# Side-chain requirements of a minibinder against a MerR-type protein

A helical surface that mixes leucine, methionine and aromatic side chains with many acidic ones poses a chemical problem: a binder must cover the nonpolar atoms while leaving nearby charges paired or exposed to water. The target here, an HTH merR-type domain-containing protein from an unclassified Sphingomonas, presented such a surface to a 69-residue minibinder. All structures were computed, and every statement about binding is a prediction from a modelled interface, not a measurement.

Target sequence: MTNDHHSRSDIVRLAKVENDVLTVWLRQGLIRPIDAGVGRGKSLRFDPYQVRVARVLADGRSVGLNLDALRAIAEAIQTAIQTFSKADVHPRLLSSIIEEIEAPGHFQDNLASIRRLATKHPSDELTDLLEMYEQDGFEEAVKKAAAIFSAKDLEHLWLCVQLFGAEGYLMAYWDIYNGLWKVERHPTLDGSRLPSAACILLDLSPLSDLPE

Starting binder sequence: RTEFKVPDNLTPEEREQAIEDIERIIRAVAFMIAYLKRFGGSSSRSPISFLESLLERLEEQLERLEAQR

Predicted complex (target, then binder):
Amino acid sequence: MTNDHHSRSDIVRLAKVENDVLTVWLRQGLIRPIDAGVGRGKSLRFDPYQVRVARVLADGRSVGLNLDALRAIAEAIQTAIQTFSKADVHPRLLSSIIEEIEAPGHFQDNLASIRRLATKHPSDELTDLLEMYEQDGFEEAVKKAAAIFSAKDLEHLWLCVQLFGAEGYLMAYWDIYNGLWKVERHPTLDGSRLPSAACILLDLSPLSDLPE
Amino acid sequence: RTEFKVPDNLTPEEREQAIEDIERIIRAVAFMIAYLKRFGGSSSRSPISFLESLLERLEEQLERLEAQR
Repeated sequence: MTNDHHSRSDIVRLAKVENDVLTVWLRQGLIRPIDAGVGRGKSLRFDPYQVRVARVLADGRSVGLNLDALRAIAEAIQTAIQTFSKADVHPRLLSSIIEEIEAPGHFQDNLASIRRLATKHPSDELTDLLEMYEQDGFEEAVKKAAAIFSAKDLEHLWLCVQLFGAEGYLMAYWDIYNGLWKVERHPTLDGSRLPSAACILLDLSPLSDLPE
Repeated sequence: RTEFKVPDNLTPEEREQAIEDIERIIRAVAFMIAYLKRFGGSSSRSPISFLESLLERLEEQLERLEAQR
């Protein structure tokens, strides 16, 4: 794997955002460099996920979202990226991880699958995995581990699945009751009732044009 | 130490069962890696290495089986 770091000028080009606007977003913390606050004279470097943040913000700005709305969008995406980065797992496995978390009652199904494969296709690797699963207290440990992830954590991880897969939509709207911008992920548009009389939909499919 | 491998001569029914089992185990292993990295101490380094190697193997075998459909 090559180093996927980007310069500030790469973000301007790839995200189609004016340099002056990007300066504001950097100052406001909407776009986050790899080593913020590092040394004098160093050029800022950005991972590919920050290019994606910048592109979504540019699309939002192009349809008239103000800085407060863009901040809400950036916070949602940045929190999701931060949650994902702590896992240090390849993006293509993320949906699998979330599915396992959402279905914590699958332990016995997993054990049955391990036993079946270990019986039909023996290997030391499957024997070691089976031994781990059959340890006293392991099922309870797995249940407790899954329960650590809040519903909010899971929403953030699903947003990363959409962001990395360049699929679905992000919806922004003003919540008049709380006086703030709300941001929701939408994997599809299925005719569901809108949360507000006016909503902005940001199509994530253009992110597929960005480098990985 | 022997590595997990699925033979090339499975029946279609056996192949679909193996695919289902491997997909389930991939989800379980990916979750355990993520958990250990997030909440595990230094003692989790060896189990993580084992699970990462196994995950790679599981993915290789799944790809082989799917190519046989």

Each trial mutated the baseline, meaning the best design so far, and was compared with it. Mutations were carried forward only where stated.

## The two helices and the adjoining loop

Trial 1 changed D to N at position 21, A to I at position 30 and F to H at position 50. Binder D21 had formed a salt bridge with target R116 and a hydrogen bond with S113, A30 had grazed target I97, and F50 had covered target E125, D128, L129 and M132. Predicted binding was reduced. The binder shifted, I30 met target L117, H121 and L126, and neither N21 nor H50 kept a steady partner. Losing the charge pair may have contributed, but no mutation was isolated.

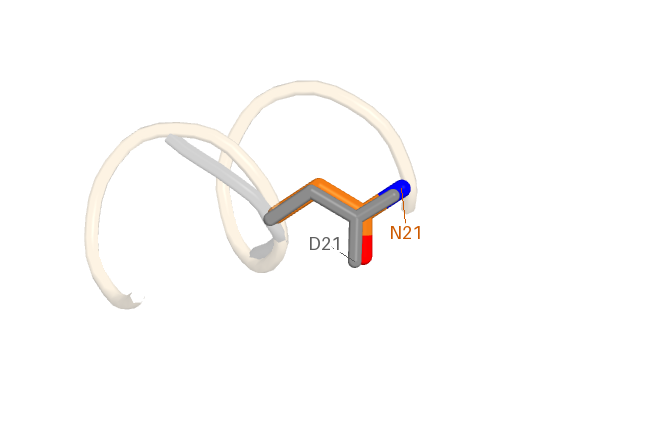
D to N at position 21, with the old binder overlaid on the new pose and no target residue near enough to draw (in close-ups, old side chains are gray, new ones orange and target residues blue). Throughout, dashed lines are the polar contacts of just the one model drawn; a bond that most other predictions lack is treated as absent in the text.

Trial 2 combined A to P at position 18, D to H at position 21 and F to M at position 31. Binder A18 had brushed target L117, D21 had paired with target R116, and F31 had rested among target E100, I101, A145, A146 and F149. The variant scored far below the baseline and could not be placed reliably. Proline may have disrupted helix 1, although either accompanying mutation could also have mattered.

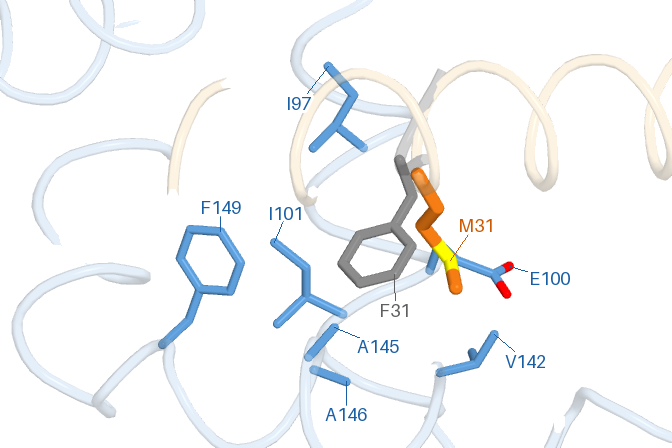
F to M at position 31, overlaid on the earlier pose beside target I101, A145 and F149.

Trial 3 changed K to E at position 37, where the lysine had formed a salt bridge with target D88. Predicted binding was essentially unchanged. Binder E37 scarcely reached that aspartate, while M32 gained contact with target M132. The bridge apparently added little.

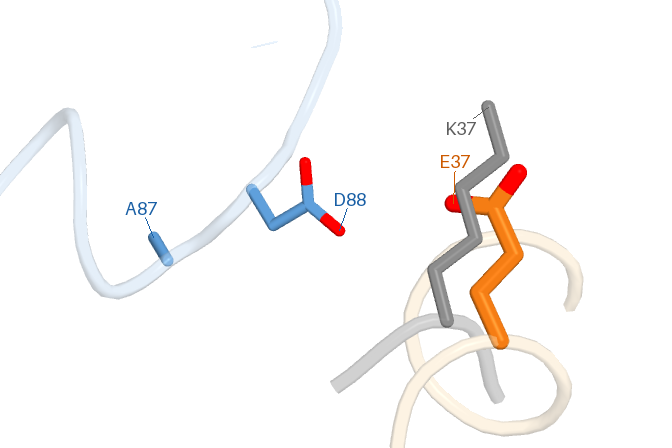
K to E at position 37, with target A87 and D88.

In trial 4, L to E at position 54 replaced a helix 2 residue lying against target E125 and L129. The modelled interface deteriorated sharply, leaving no dependable placement. A carboxylate here probably sacrificed nonpolar contact and repelled the target glutamate.

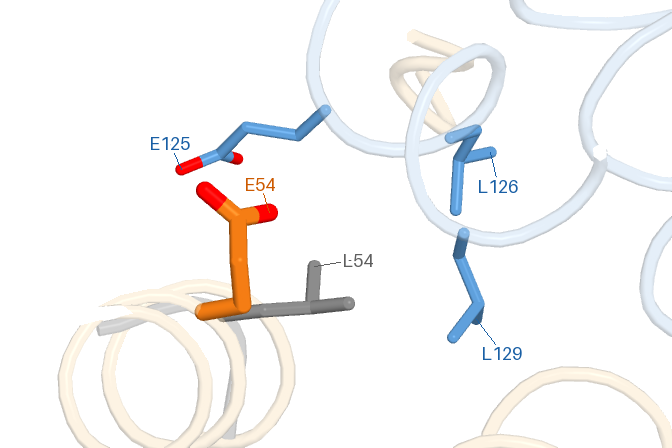
L to E at position 54, overlaid on the earlier pose beside target E125, L126 and L129.

Trial 5 introduced D to Y at position 21, F to L at position 31 and Y to H at position 35. The original residues had contacted, respectively, the target's R116 region, its I101 and F149 patch, and its A145. Predicted binding was greatly reduced. In a different pose, binder L31 met target E125, L126 and L129, H35 grazed target L129, and Y21 had no consistent partner. The combined losses probably undermined the original arrangement.

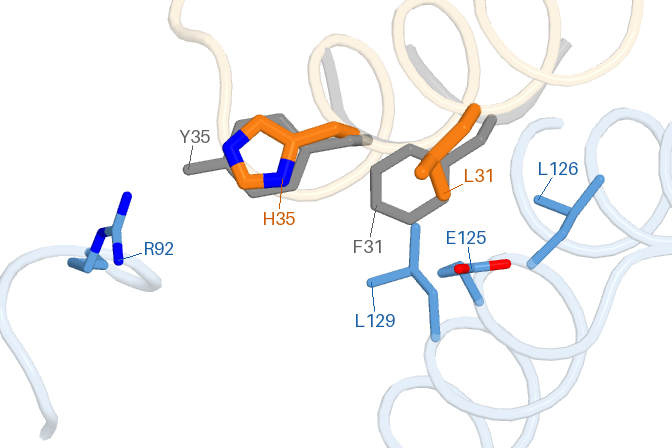
F to L at position 31 and Y to H at position 35, with the old binder overlaid on the new pose near target E125, L126 and L129.

Trial 6 changed E to I at position 3, a loop residue touching target E125. The variant scored about level with the baseline. Isoleucine kept that contact and binder M32 gained one with target M132; the charge at position 3 seemed unimportant.

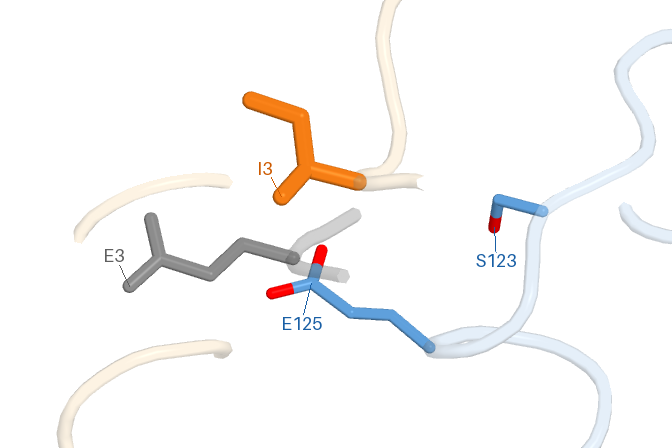
E to I at position 3, with target S123 and E125.

## The end of helix 1 and the N-terminal backbone

Trial 7 combined F to D at position 31, R to Y at position 38 and F to Y at position 39. Binder F31 had occupied the target's I101 and F149 patch, R38 had skimmed target D153, and F39 had touched target I148. The modelled interface improved, and all three mutations were carried forward.

The binder shifted, bringing Y38 against target M1 and H90, Y39 against target L93, and Y35 against target L93 and F138. Binder D31 hydrogen-bonded to target S96 and touched F138, although it approached the like-charged E99. The new contacts apparently outweighed losses that included the salt bridge from binder R24 to target D109, but no single mutation could be credited.

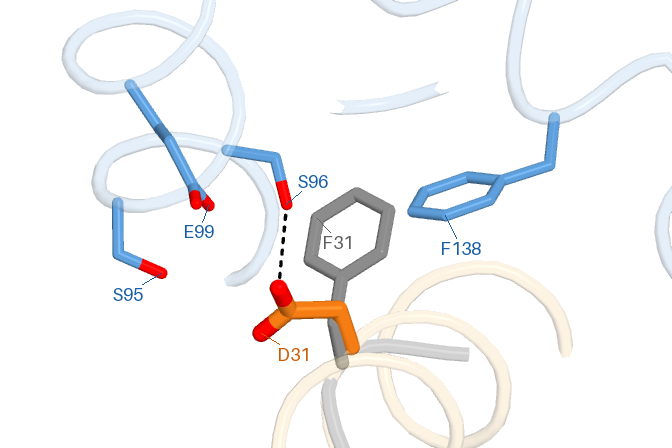
F to D at position 31, with the old binder overlaid on the new pose near target S95, S96, E99 and F138.

Trial 8 changed T to D at position 2, whose backbone had hydrogen-bonded to those of target D124 and E125. Predicted binding was about the same. Binder D2 kept these bonds and touched target S123, while sitting near the negative charge of D124. Reliance on the backbone probably explained the tolerance.

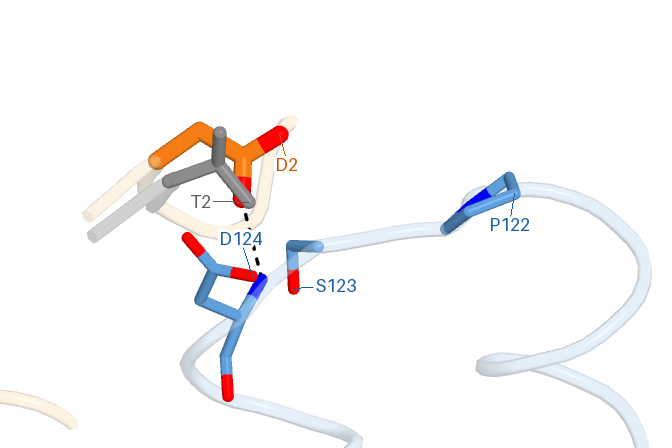
T to D at position 2, with target P122, S123 and D124.

In trial 9, M to F at position 32 altered a residue lying against target M132, Y133 and F138. The variant scored above the baseline and replaced it. Binder F32 retained those neighbours and added target D136, while R24 gained a hydrogen bond to target N110. A rigid ring probably filled this partly aromatic patch better than flexible methionine.

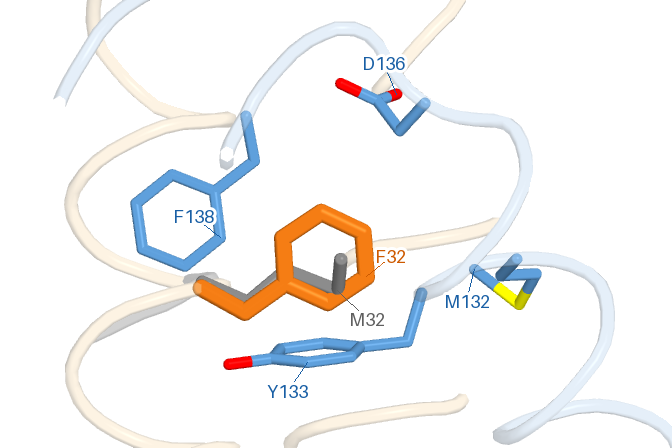
M to F at position 32, with target M132, Y133, D136 and F138.

## The middle of helix 1 and the loop side chains

Trial 10 changed E to H at position 3, R to N at position 24 and I to M at position 25. Binder E3 had touched target E125, R24 had lain along target D109, N110 and S113, and I25 had met target S113, I114 and L117. Predicted binding was reduced. Binder H3 kept its neighbour, N24 hydrogen-bonded to target S113, and M25 extended to target L126 and L129. Binder Q17 lost target R116 and D31 lost a hydrogen bond, by then to target S95, suggesting a wider disturbance of the fit.

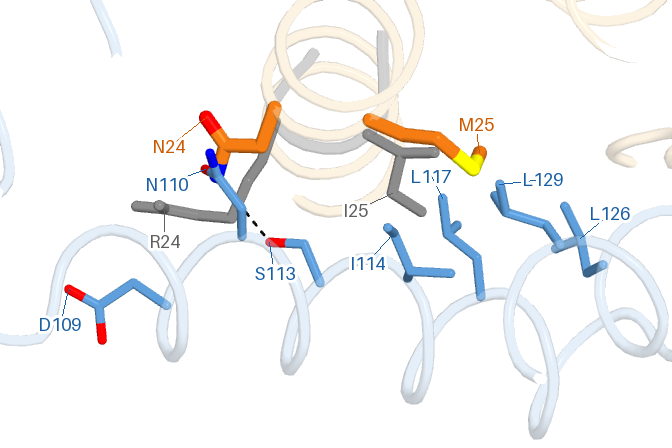
I to M at position 25 and R to N at position 24, with target N110, S113, I114 and L117.

Trial 11 changed F to L at position 4, where the ring had leaned on target L117 and L126. The modelled interface held roughly steady. Leucine preserved both contacts and the backbone hydrogen bond to target E125, although binder D21 fitted less closely against target R116. A smaller hydrophobic residue seemed sufficient.

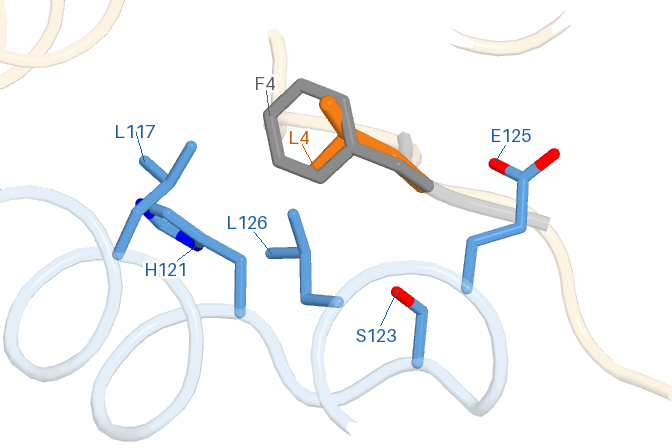
F to L at position 4, with target L117, H121 and L126.

In trial 12, R to G at position 1 replaced a residue that had touched target D124 and formed a salt bridge with D128. Predicted binding was essentially unchanged. Glycine only brushed target D124, so this terminal charge pair appeared dispensable.

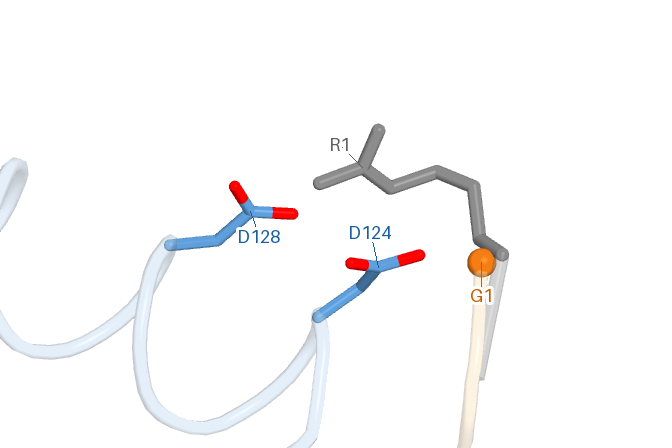
R to G at position 1, with target D124 and D128.

Trial 13 changed I to A at position 25, opposite target S113, I114 and L117. The modelled interface deteriorated. Alanine hardly reached the two hydrophobic residues, and binder R24 lost target D109 and N110. New contacts from binder Y35 and Y38 did not compensate, suggesting that this part of the helix needed nonpolar bulk.

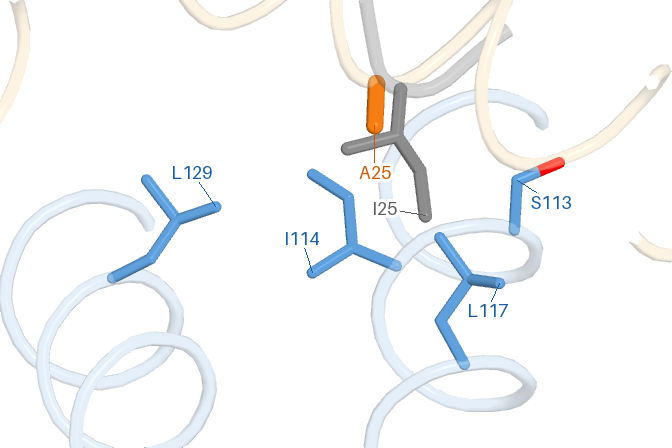
I to A at position 25, with target S113, I114, L117 and L129.

Trial 14 combined K to Y at position 5, R to Q at position 24 and Y to F at position 39. Binder K5 had grazed target H121, R24 had hydrogen-bonded to target N110, and Y39 to the backbone of target H90. The variant scored below the baseline. Binder Y5 remained marginal, Q24 hydrogen-bonded to target D109, N110 and S113, and F39 touched target V89 and L93 without the backbone bond. Loss of the hydroxyl or the arginine's charge may have outweighed the added bonds.

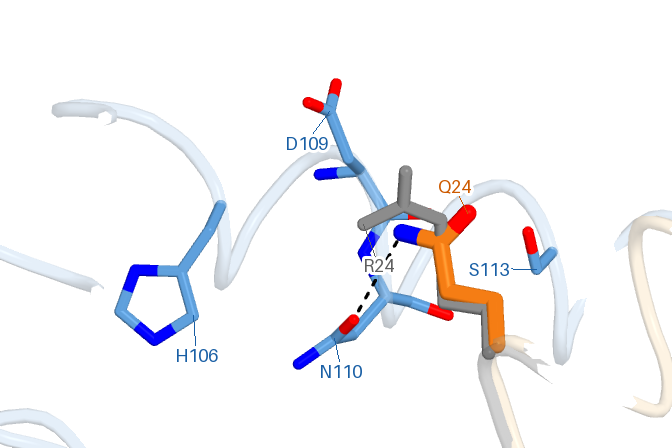
R to Q at position 24, with target H106, D109, N110 and S113.

## Around target residues D124 to F138

Trial 15 introduced E to D at position 3, F to Y at position 4 and F to K at position 50. Binder E3 had adjoined target E125, F4 had met target L117 and L126, and F50 had covered target E125, D128 and M132. Predicted binding was about the same. Binder D3 behaved like glutamate, Y4 added a hydrogen bond to target H121, and K50 made only glancing contact. Either the ring at position 50 mattered little or the effects offset one another.

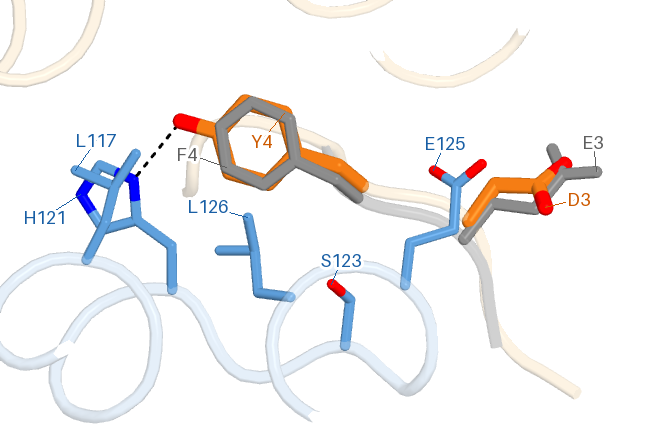
F to Y at position 4 and E to D at position 3, with target H121, E125 and L126.

Trial 16 changed F to M at position 50, over the same target residues E125, D128 and M132. The variant scored alongside the baseline. Methionine kept the latter two contacts, indicating that a ring was probably unnecessary here.

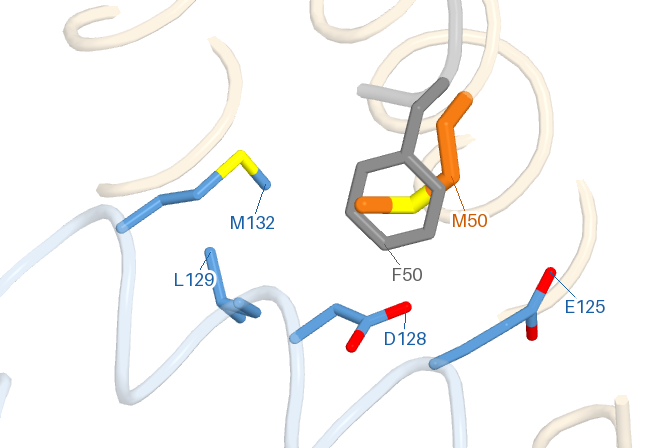
F to M at position 50, with target E125, D128, L129 and M132.

Trial 17 changed R to K at position 1, R to Y at position 24 and F to M at position 32. These residues had engaged, respectively, target D124 and D128, the target's N110 region, and its Y133 and F138 patch. Predicted binding was reduced. Binder K1 kept the salt bridge, Y24 made little contact, M32 reached only target M132 and Y133, and Y39 lost target H90. Trial 9 implicated the return to methionine, though position 24 may also have contributed.

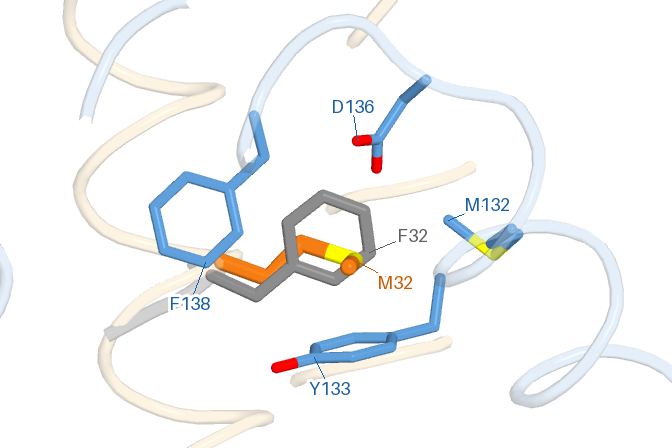
F to M at position 32, with target M132, Y133, D136 and F138.

Trial 18 combined F to H at position 4, F to Y at position 32 and Y to T at position 35. Binder F4 had contacted target L117 and L126, F32 the target's Y133 and F138 patch, and Y35 target L93, F138 and A141. The modelled interface deteriorated severely, and no reliable arrangement emerged. Added polarity and lost bulk at largely hydrophobic contacts were plausible causes, but could not be separated.

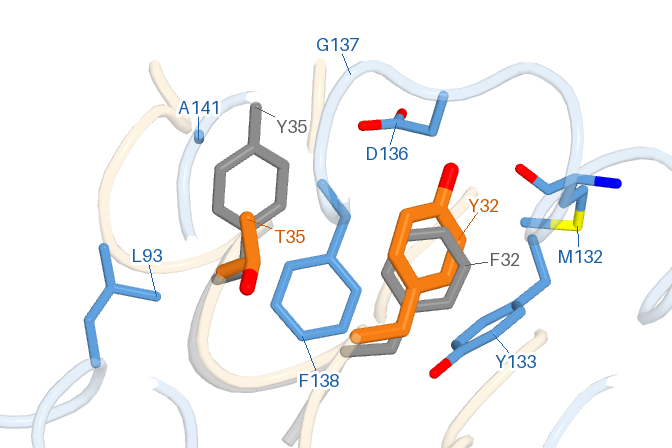
F to Y at position 32 and Y to T at position 35, overlaid on the earlier pose beside target L93, Y133 and F138.

## The whole interface

The best design overall came from trial 9 and scored above the start, carrying D31, F32, Y38 and Y39 in a confidently predicted interface.

Final binder sequence: RTEFKVPDNLTPEEREQAIEDIERIIRAVADFIAYLKYYGGSSSRSPISFLESLLERLEEQLERLEAQR

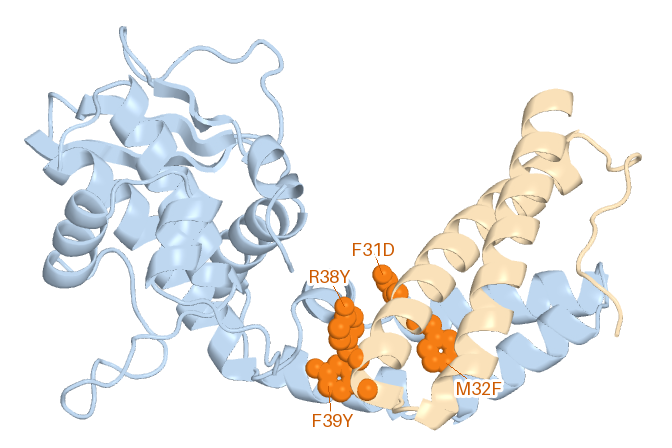
The final complex, with the target pale blue, the binder pale orange and side chains that differ from the start as orange spheres.

The predictions favored a binder with substantial hydrophobic side chains at three positions, each supported by a single mutation: I25 against target I114 and L117, F32 against target M132, Y133 and F138, and L54 against target L129. They also favored D31, Y38 and Y39 as a group, with the aspartate near the target's serines and the tyrosines around target H90 and L93. Keeping binder D21 opposite target R116, R24 beside target N110 and Y35 against target F138 was supported only by combined mutations.

Binder positions 1 to 4 tolerated the single mutations tried, probably because the loop relied heavily on backbone hydrogen bonds. Position 50 accepted methionine, and the salt bridges from positions 1 and 37 appeared expendable. The predictions disfavored shrinking position 25 to alanine, placing glutamate at position 54 beside target E125, and making several hydrophobic contacts smaller or more polar at once.